This site on a uracil-DNA glycosylase from Bacillaceae asks a binder to do several kinds of chemistry at once. Built mostly of loops, it mixes aromatic rings with acidic and basic side chains, so an antibody must cover greasy surface without stranding charges or backbone polar groups. Every structure and outcome here is computed by a prediction model, and none is measured in an assay.

Target sequence: MISNKYQVCATCIHFQSTRTDQRMTYRCKRLGFETKPDYSFDCWTPTDTVIKLMKKRGDLPNDERT

Starting antibody Fv: VH: QVQLVQSGAEVKKPGSSVKVSCKASGGSISNHPVSWVRQAPGQGLEWMGWILMIIGMTNYAQKFQGRVIITADESSNTAYMELNSLKSEDTAVYYCAKSHSERFRDRPPDLANYLDIWGQGTMVTVSS VL: DIVLTQTPLSLPVSLGDQASISCRSSQSSVKSYRKDSFHWYLQKPGQSPKLLIYKVSNRFSGVPDRFSGSGSGTDFTLKISRVEAEDLGVYFCSQDDPSDSFTFGAGTKLELK

Computed backbone of the complex, before any changes:
Amino acid sequence: MISNKYQVCATCIHFQSTRTDQRMTYRCKRLGFETKPDYSFDCWTPTDTVIKLMKKRGDLPNDERT
Amino acid sequence: QVQLVQSGAEVKKPGSSVKVSCKASGGSISNHPVSWVRQAPGQGLEWMGWILMIIGMTNYAQKFQGRVIITADESSNTAYMELNSLKSEDTAVYYCAKSHSERFRDRPPDLANYLDIWGQGTMVTVSS
Amino acid sequence: DIVLTQTPLSLPVSLGDQASISCRSSQSSVKSYRKDSFHWYLQKPGQSPKLLIYKVSNRFSGVPDRFSGSGSGTDFTLKISRVEAEDLGVYFCSQDDPSDSFTFGAGTKLELK
């Protein structure tokens, strides 16, 4: 699933958002650096909520469609 | 190539609401932020907010917080901007625009947000 | 909030002139997490804005090499080596921040003398 449309930081279990002085800062807790919600990395792991959404939409790679 | 096509011009009375659509064709944009930017006649550009439609995540400019609602229908590749309690000062061309999103591998990302594809604009006129 | 100050607001030129447009930010882009957050857009008469230069100095696809961007810190410059008729319009600088918000300059109208 190289072209997985869900593979963005905002759907990842390691994604952190923090509000400071009316600014939002986004970080990847696993890799330890600042990111953006729409950026994509190979280490991506979806949250349980996102997995349920993928199932509801019929977008899981293999298991959902059998 | 992705294209953004917006709904047609609208004429509205003060106190009413408008909802503008922005449909992408030529590819999915569900994992790229879609921003709404307006331009009053003879004026500059004013960012209103964005949506990441894959999960409905939104961020609004403080000036519009409480008056603008940005939504999307992920299955139809369409974003919407609704502006409530219209005033004559809201007369403007409203644009949708797509952010560039990058794939990174093993290095810290270069943080930047720029709007690489723009819709044709939707004129909204607010008059009594 | 970030304020972008563009100078000049109007730039009358003859075709073939060199043109230079400045943008100054109220916040330095050299803070530890934001290095290349400056971009330029061109809005030709009757058209939508279009991306011209991203990340200070990178020309977007299809942009001629007569356009160049430079700068660092709070001061950024767009140069056009030889103005052509298709270059006329309003140029906007832009700075984004980590919260994915956008700020635009007031614009510089490039117009014939």

Heavy-chain residues carry the prefix H:, light-chain residues carry L:, and target residues have no prefix. Numbering runs sequentially along each chain. At the start, CDR-H3 lies along the target from F33 to D42, CDR-H2 covers P37 and its neighbours, and the light chain reaches R23, E34 and K36. Each trial modifies the running best and is compared with it.

Trial 1 makes H:F104M in CDR-H3, and predicted affinity is much lower. The phenylalanine rests against Y39 and F41 while its backbone hydrogen-bonds to that of S40. With methionine the model cannot place the antibody reliably, so we can only infer that this version of the loop needs the ring's support.

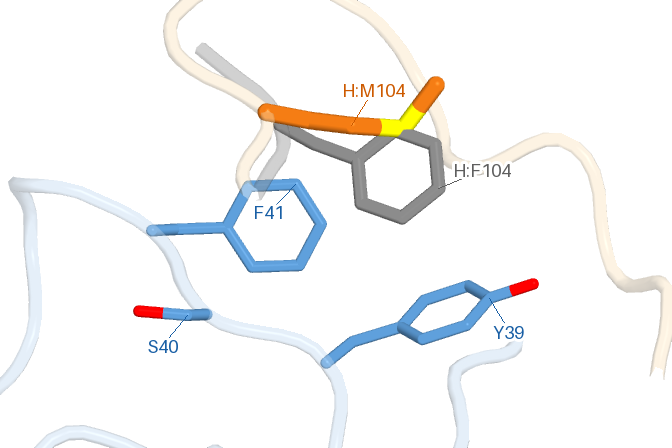
H:F104M near Y39, S40 and F41, with the old side chain gray, the new one orange and target residues blue. Throughout, dashed lines are the polar contacts of just the one model drawn; the text counts only contacts that most of the models share.

Trial 2 combines H:R105N in CDR-H3 with L:P98K in CDR-L3, and computed binding is about level. H:R105 grazes F41 and D42, and the asparagine grazes only F41. The lysine trades glancing contacts with R23, M24 and E34 for one with K36, while L:Y33 stops packing on E34. Neither new side chain finds a firm partner, and the starting design stays.

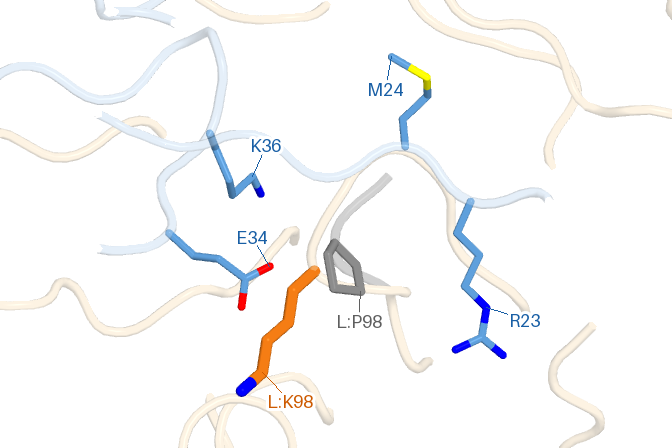
L:P98K with R23, M24, E34 and K36.

Trial 3 pairs H:M57R in CDR-H2 with H:R103T in CDR-H3, for a large predicted loss. H:M57 lies against F15, Y26 and P37, and H:R103 touches S40 and forms a salt bridge with D42. The variant has no dependable pose. Putting a charge on a hydrophobic patch and removing an ion pair could each be costly, and this trial cannot separate them.

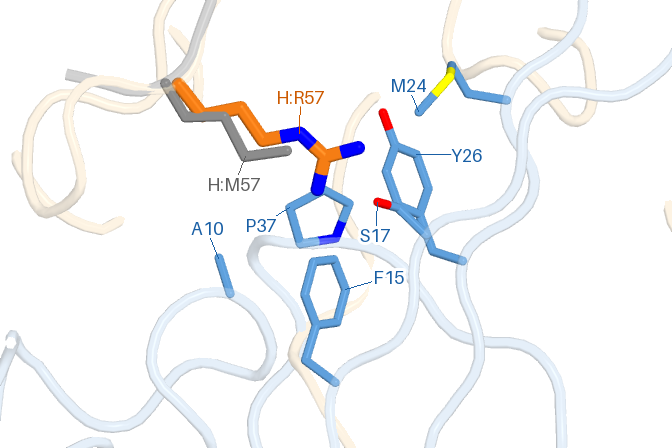
H:M57R laid onto the earlier design's pose, near F15, Y26 and P37.

Trial 4 introduces H:S30Q and H:P33Y in CDR-H1, and predicted affinity hardly moves. The glutamine packs against K5, which serine only brushes, and the tyrosine adds P37 to proline's contact with D38. H:L52 and H:S99 also reach D38, but the hydrogen bonds from H:N31 to K5 and H:S101 to D38 disappear, and H:E74 nears the similarly charged D59. These changes seem to cancel, and the pair is not kept.

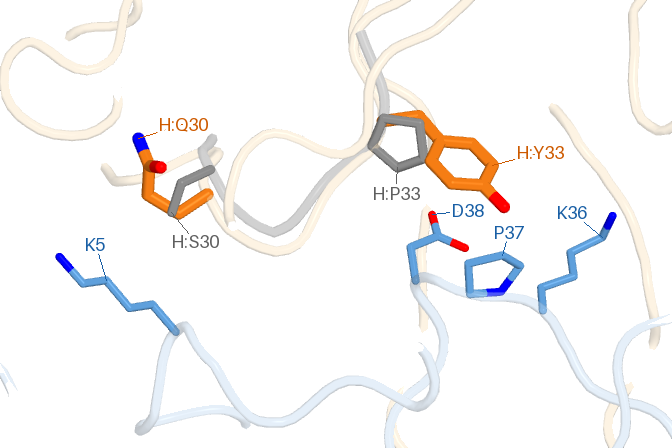
H:S30Q and H:P33Y with K5, K36, P37 and D38.

Trial 5 makes H:M57Y, and the modelled interaction gets much weaker. No trustworthy complex emerges. An aromatic residue might seem a natural partner for F15, Y26 and P37, but methionine can bend to fit among them. Both replacements tried here are bulkier and more polar, which suggests a need for a slim, nonpolar chain.

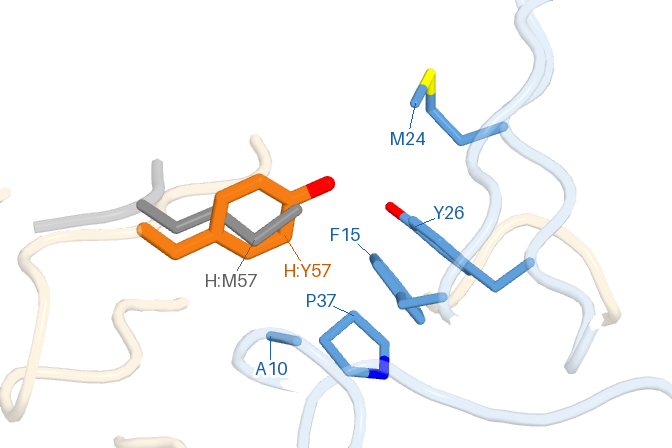
H:M57Y among A10, F15, M24, Y26 and P37.

Trial 6 makes H:N113H in CDR-H3, and computed binding goes down. The asparagine sits against K36, and the histidine variant's placement is uncertain. A larger ring may fit poorly beside this lysine, which also forms a salt bridge with L:D100.

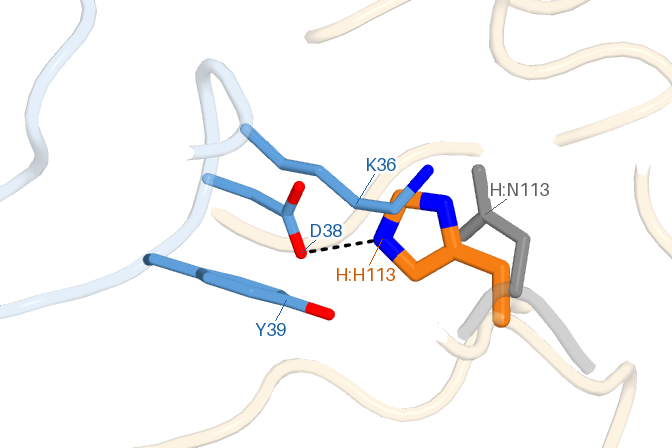
H:N113H beside K36, D38 and Y39.

Trial 7 makes H:R105V, and predicted affinity is higher. Where arginine only skims F41 and D42, valine packs on F41 and makes a backbone hydrogen bond with S40. H:E102 gains contact with Y39, while H:F104 lets go of Y39 and F41. A compact, branched hydrophobe may help the loop settle along the target backbone, which asparagine does not achieve in trial 2. This design becomes the running best.

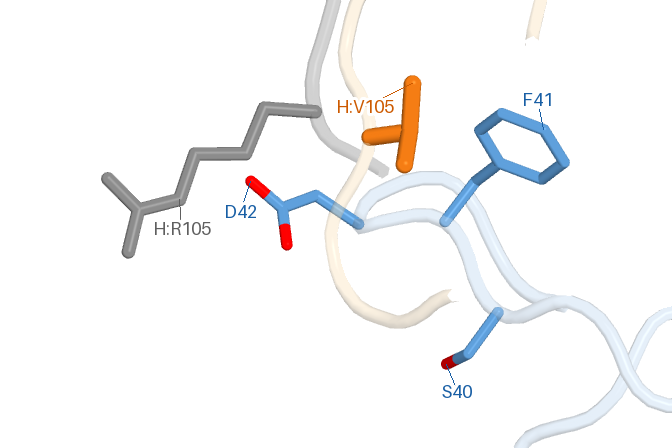
H:R105V next to S40, F41 and D42.

Trial 8 brings together H:F104M and L:P98S, and computed binding falls sharply. In the running best, H:F104 keeps only its backbone bond to S40, and L:P98 has no consistent partner. The model finds no convincing arrangement for the variant, and this trial alone cannot say which substitution is responsible.

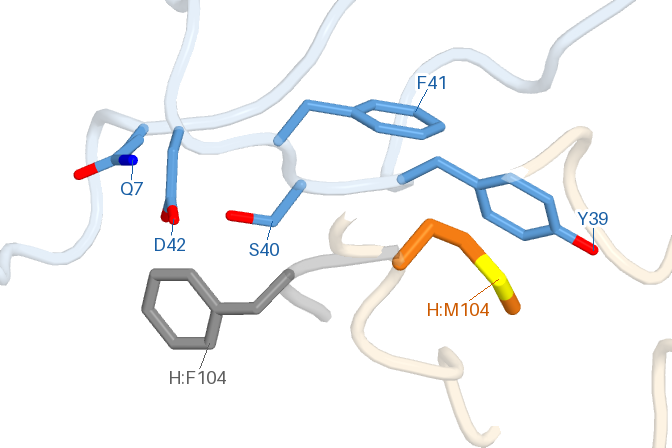
H:F104M with Q7 and Y39 through D42.

Trial 9 makes H:F104M alone, and the result is a large predicted loss, again without a reliable pose. This substitution is therefore enough to account for trial 8. Methionine can make the same backbone bond as phenylalanine, so the contacts do not explain the loss; an effect on loop shape is one possibility.

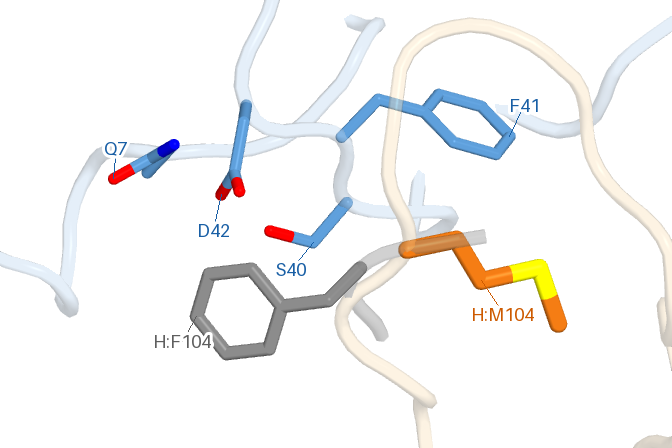
H:F104M near Q7, S40, F41 and D42.

Trial 10 makes L:P98S alone, and the modelled interaction is essentially unchanged. The serine brushes R23 and M24, H:F104 takes over from H:V105 against F41, and L:R34 approaches the similarly charged K36. This peripheral position appears tolerant, and the proline stays.

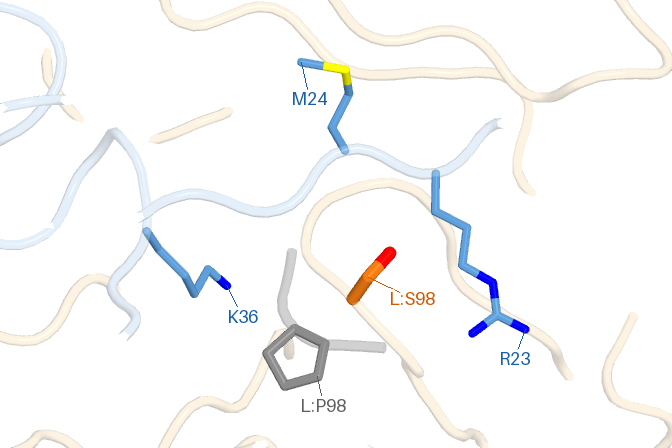
L:P98S with R23, M24 and K36.

Trial 11 makes H:F104Y, and predicted affinity drops steeply. The complex that held the backbone bond to S40 is no longer modelled with confidence. Only a hydroxyl has been added, so it may lack room or a hydrogen-bonding partner.

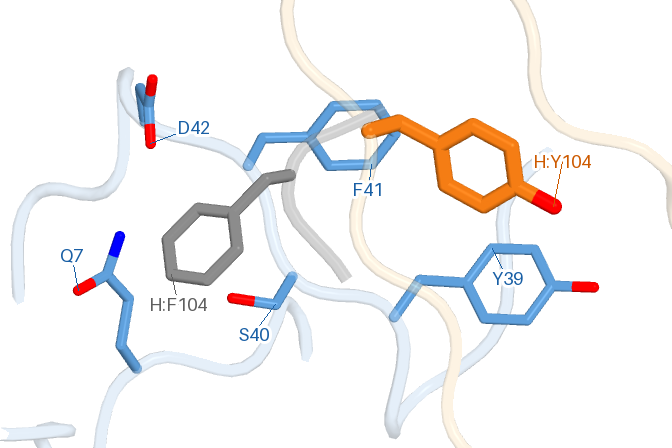
H:F104Y with Q7 and Y39 through D42.

Trial 12 makes H:D106Y in CDR-H3, with no clear change in computed binding. Neither aspartate nor tyrosine keeps in contact with the target. Even a drastic change in chemistry can matter little when it has no partner, and this one is not kept.

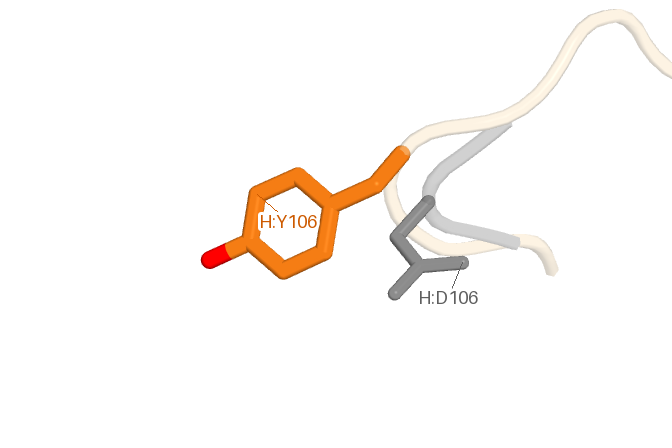
H:D106Y, with no target residue close enough to draw.

Trial 13 combines H:F104M with L:Y33N in CDR-L1, and the modelled interaction gets weaker. In the running best, H:F104 bonds to the S40 backbone, and L:Y33 both packs on E34 and hydrogen-bonds to it. The variant's pose is unresolved. Its predicted loss is milder than with H:F104M alone, hinting that the asparagine offsets some of the cost.

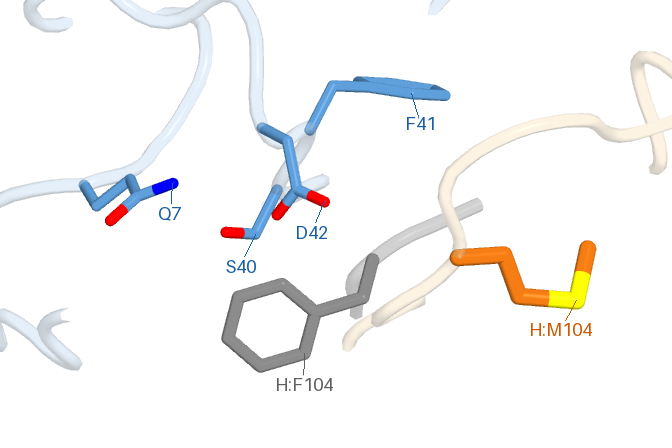
H:F104M beside Q7, S40, F41 and D42.

Trial 14 makes H:L52I in CDR-H2, and computed binding goes far down. Leucine lies against P37, whereas the isoleucine variant cannot be placed with any certainty. The two are equal in size and similarly greasy, so shape is the likely issue: isoleucine branches closer to the backbone.

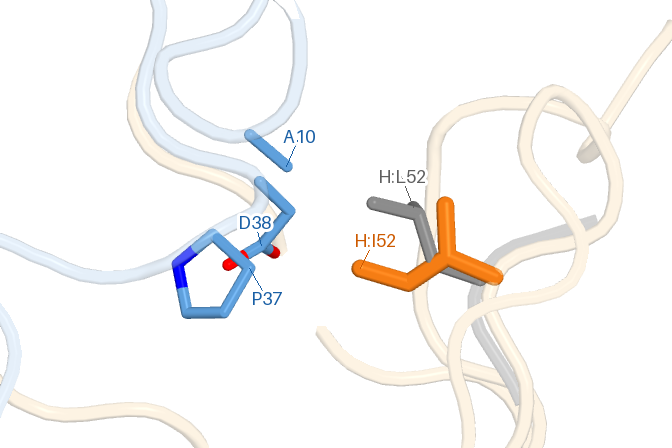
H:L52I near A10, P37 and D38.

Trial 15 makes H:F104W, for a predicted loss. No dependable structure shows whether the bond to S40 survives. The loss is smaller than with tyrosine or methionine on the same background, so side-chain size alone does not explain this position.

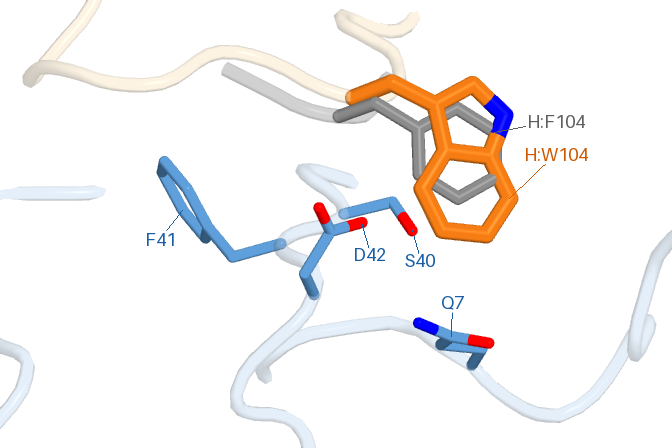
H:F104W with Q7, S40, F41 and D42.

Trial 16 makes L:Y33N alone, and computed binding goes up. Tyrosine's hydrogen bond and packing with E34 give way to a faint touch. Meanwhile H:F104 regains Y39 and F41, as H:E102 leaves Y39 and H:V105 leaves F41. The local contacts do not explain the improvement, though a smaller residue may let CDR-H3 seat differently. The running best now carries H:R105V and L:Y33N.

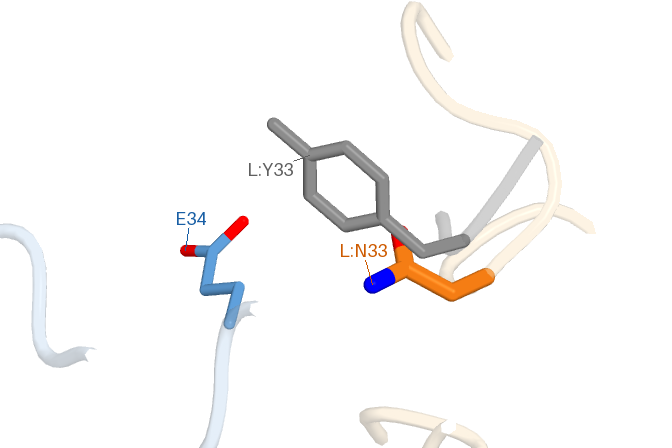
L:Y33N beside E34.

Trial 17 makes H:L52Y, and predicted affinity is far lower. Leucine's contact with P37 is replaced by no credible pose. Since both an isomer and a larger ring fare badly, this spot seems to fit leucine's shape closely.

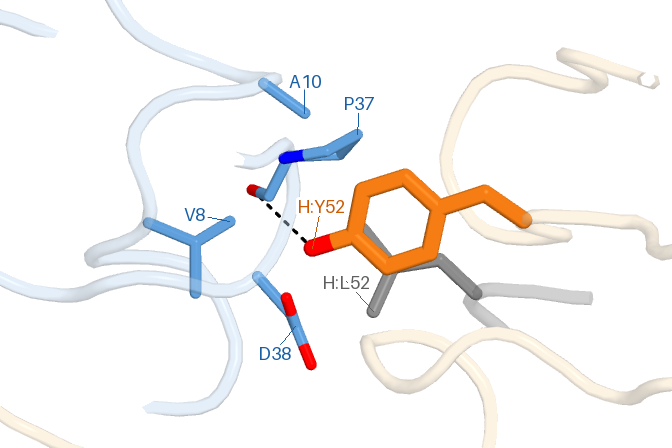
H:L52Y near V8, A10, P37 and D38.

Trial 18 pairs H:S99M with H:F104M, both in CDR-H3, for a predicted gain. H:S99 has no regular target contact, and its replacement only grazes K36. H:M104 keeps the backbone bond to S40 and packs on F41 and D42, where phenylalanine covered Y39 and F41. H:E102 returns to Y39, H:L52 reaches D38, and H:R103 hydrogen-bonds to the D38 backbone. H:P108 loses F33, and L:R34 loses a salt bridge with E34.

Both substitutions are kept. This design differs from that of trial 13 only by H:S99M, so that substitution makes the difference when H:M104 is present. Sitting near the base of CDR-H3, it may support the loop from within. Its effect alongside phenylalanine is untested.

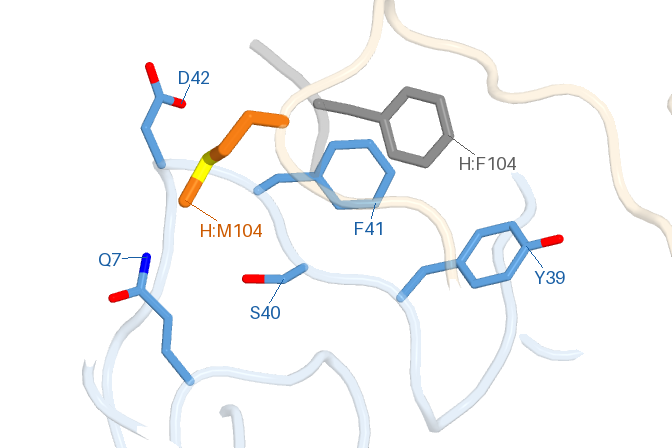
H:F104M with Q7, Y39, S40, F41 and D42.

The overall best design carries H:S99M, H:F104M, H:R105V and L:Y33N. Its interface is modelled confidently, and its predicted affinity is far higher than the starting design's.

Final antibody Fv: VH: QVQLVQSGAEVKKPGSSVKVSCKASGGSISNHPVSWVRQAPGQGLEWMGWILMIIGMTNYAQKFQGRVIITADESSNTAYMELNSLKSEDTAVYYCAKMHSERMVDRPPDLANYLDIWGQGTMVTVSS VL: DIVLTQTPLSLPVSLGDQASISCRSSQSSVKSNRKDSFHWYLQKPGQSPKLLIYKVSNRFSGVPDRFSGSGSGTDFTLKISRVEAEDLGVYFCSQDDPSDSFTFGAGTKLELK

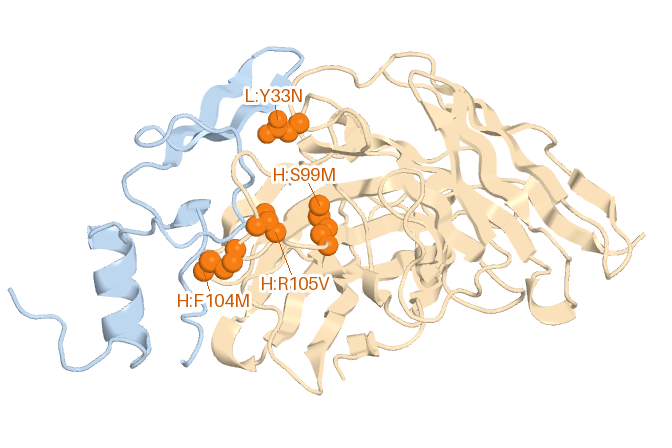
The final complex, with the target pale blue, the binder pale orange and side chains that differ from the start as orange spheres.

The predictions favor a binder whose CDR-H3 follows the target from F33 to D42, with backbone hydrogen bonds from H:E102 and H:M104 to S40 and from H:D110 and H:A112 to Y39. In the final model, H:P109 and H:L111 supply nonpolar cover along this stretch, while H:R107 lies across L31, F33, F41 and C43 and pairs with D42. Around P37, they favor leucine at H:52 and flexible methionine at H:57. K36 takes a small polar neighbour at H:113 and an acid at L:100, and the framework acid H:E74 pairs with K5 and R57.

They also favor a compact hydrophobe at H:105 and asparagine over tyrosine at L:33. H:104 suits phenylalanine, or methionine when H:M99 accompanies it. The changes to avoid, by these predictions, are tyrosine or tryptophan at H:104, methionine there with serine still at H:99, histidine at H:113, and bulkier or differently branched side chains against P37.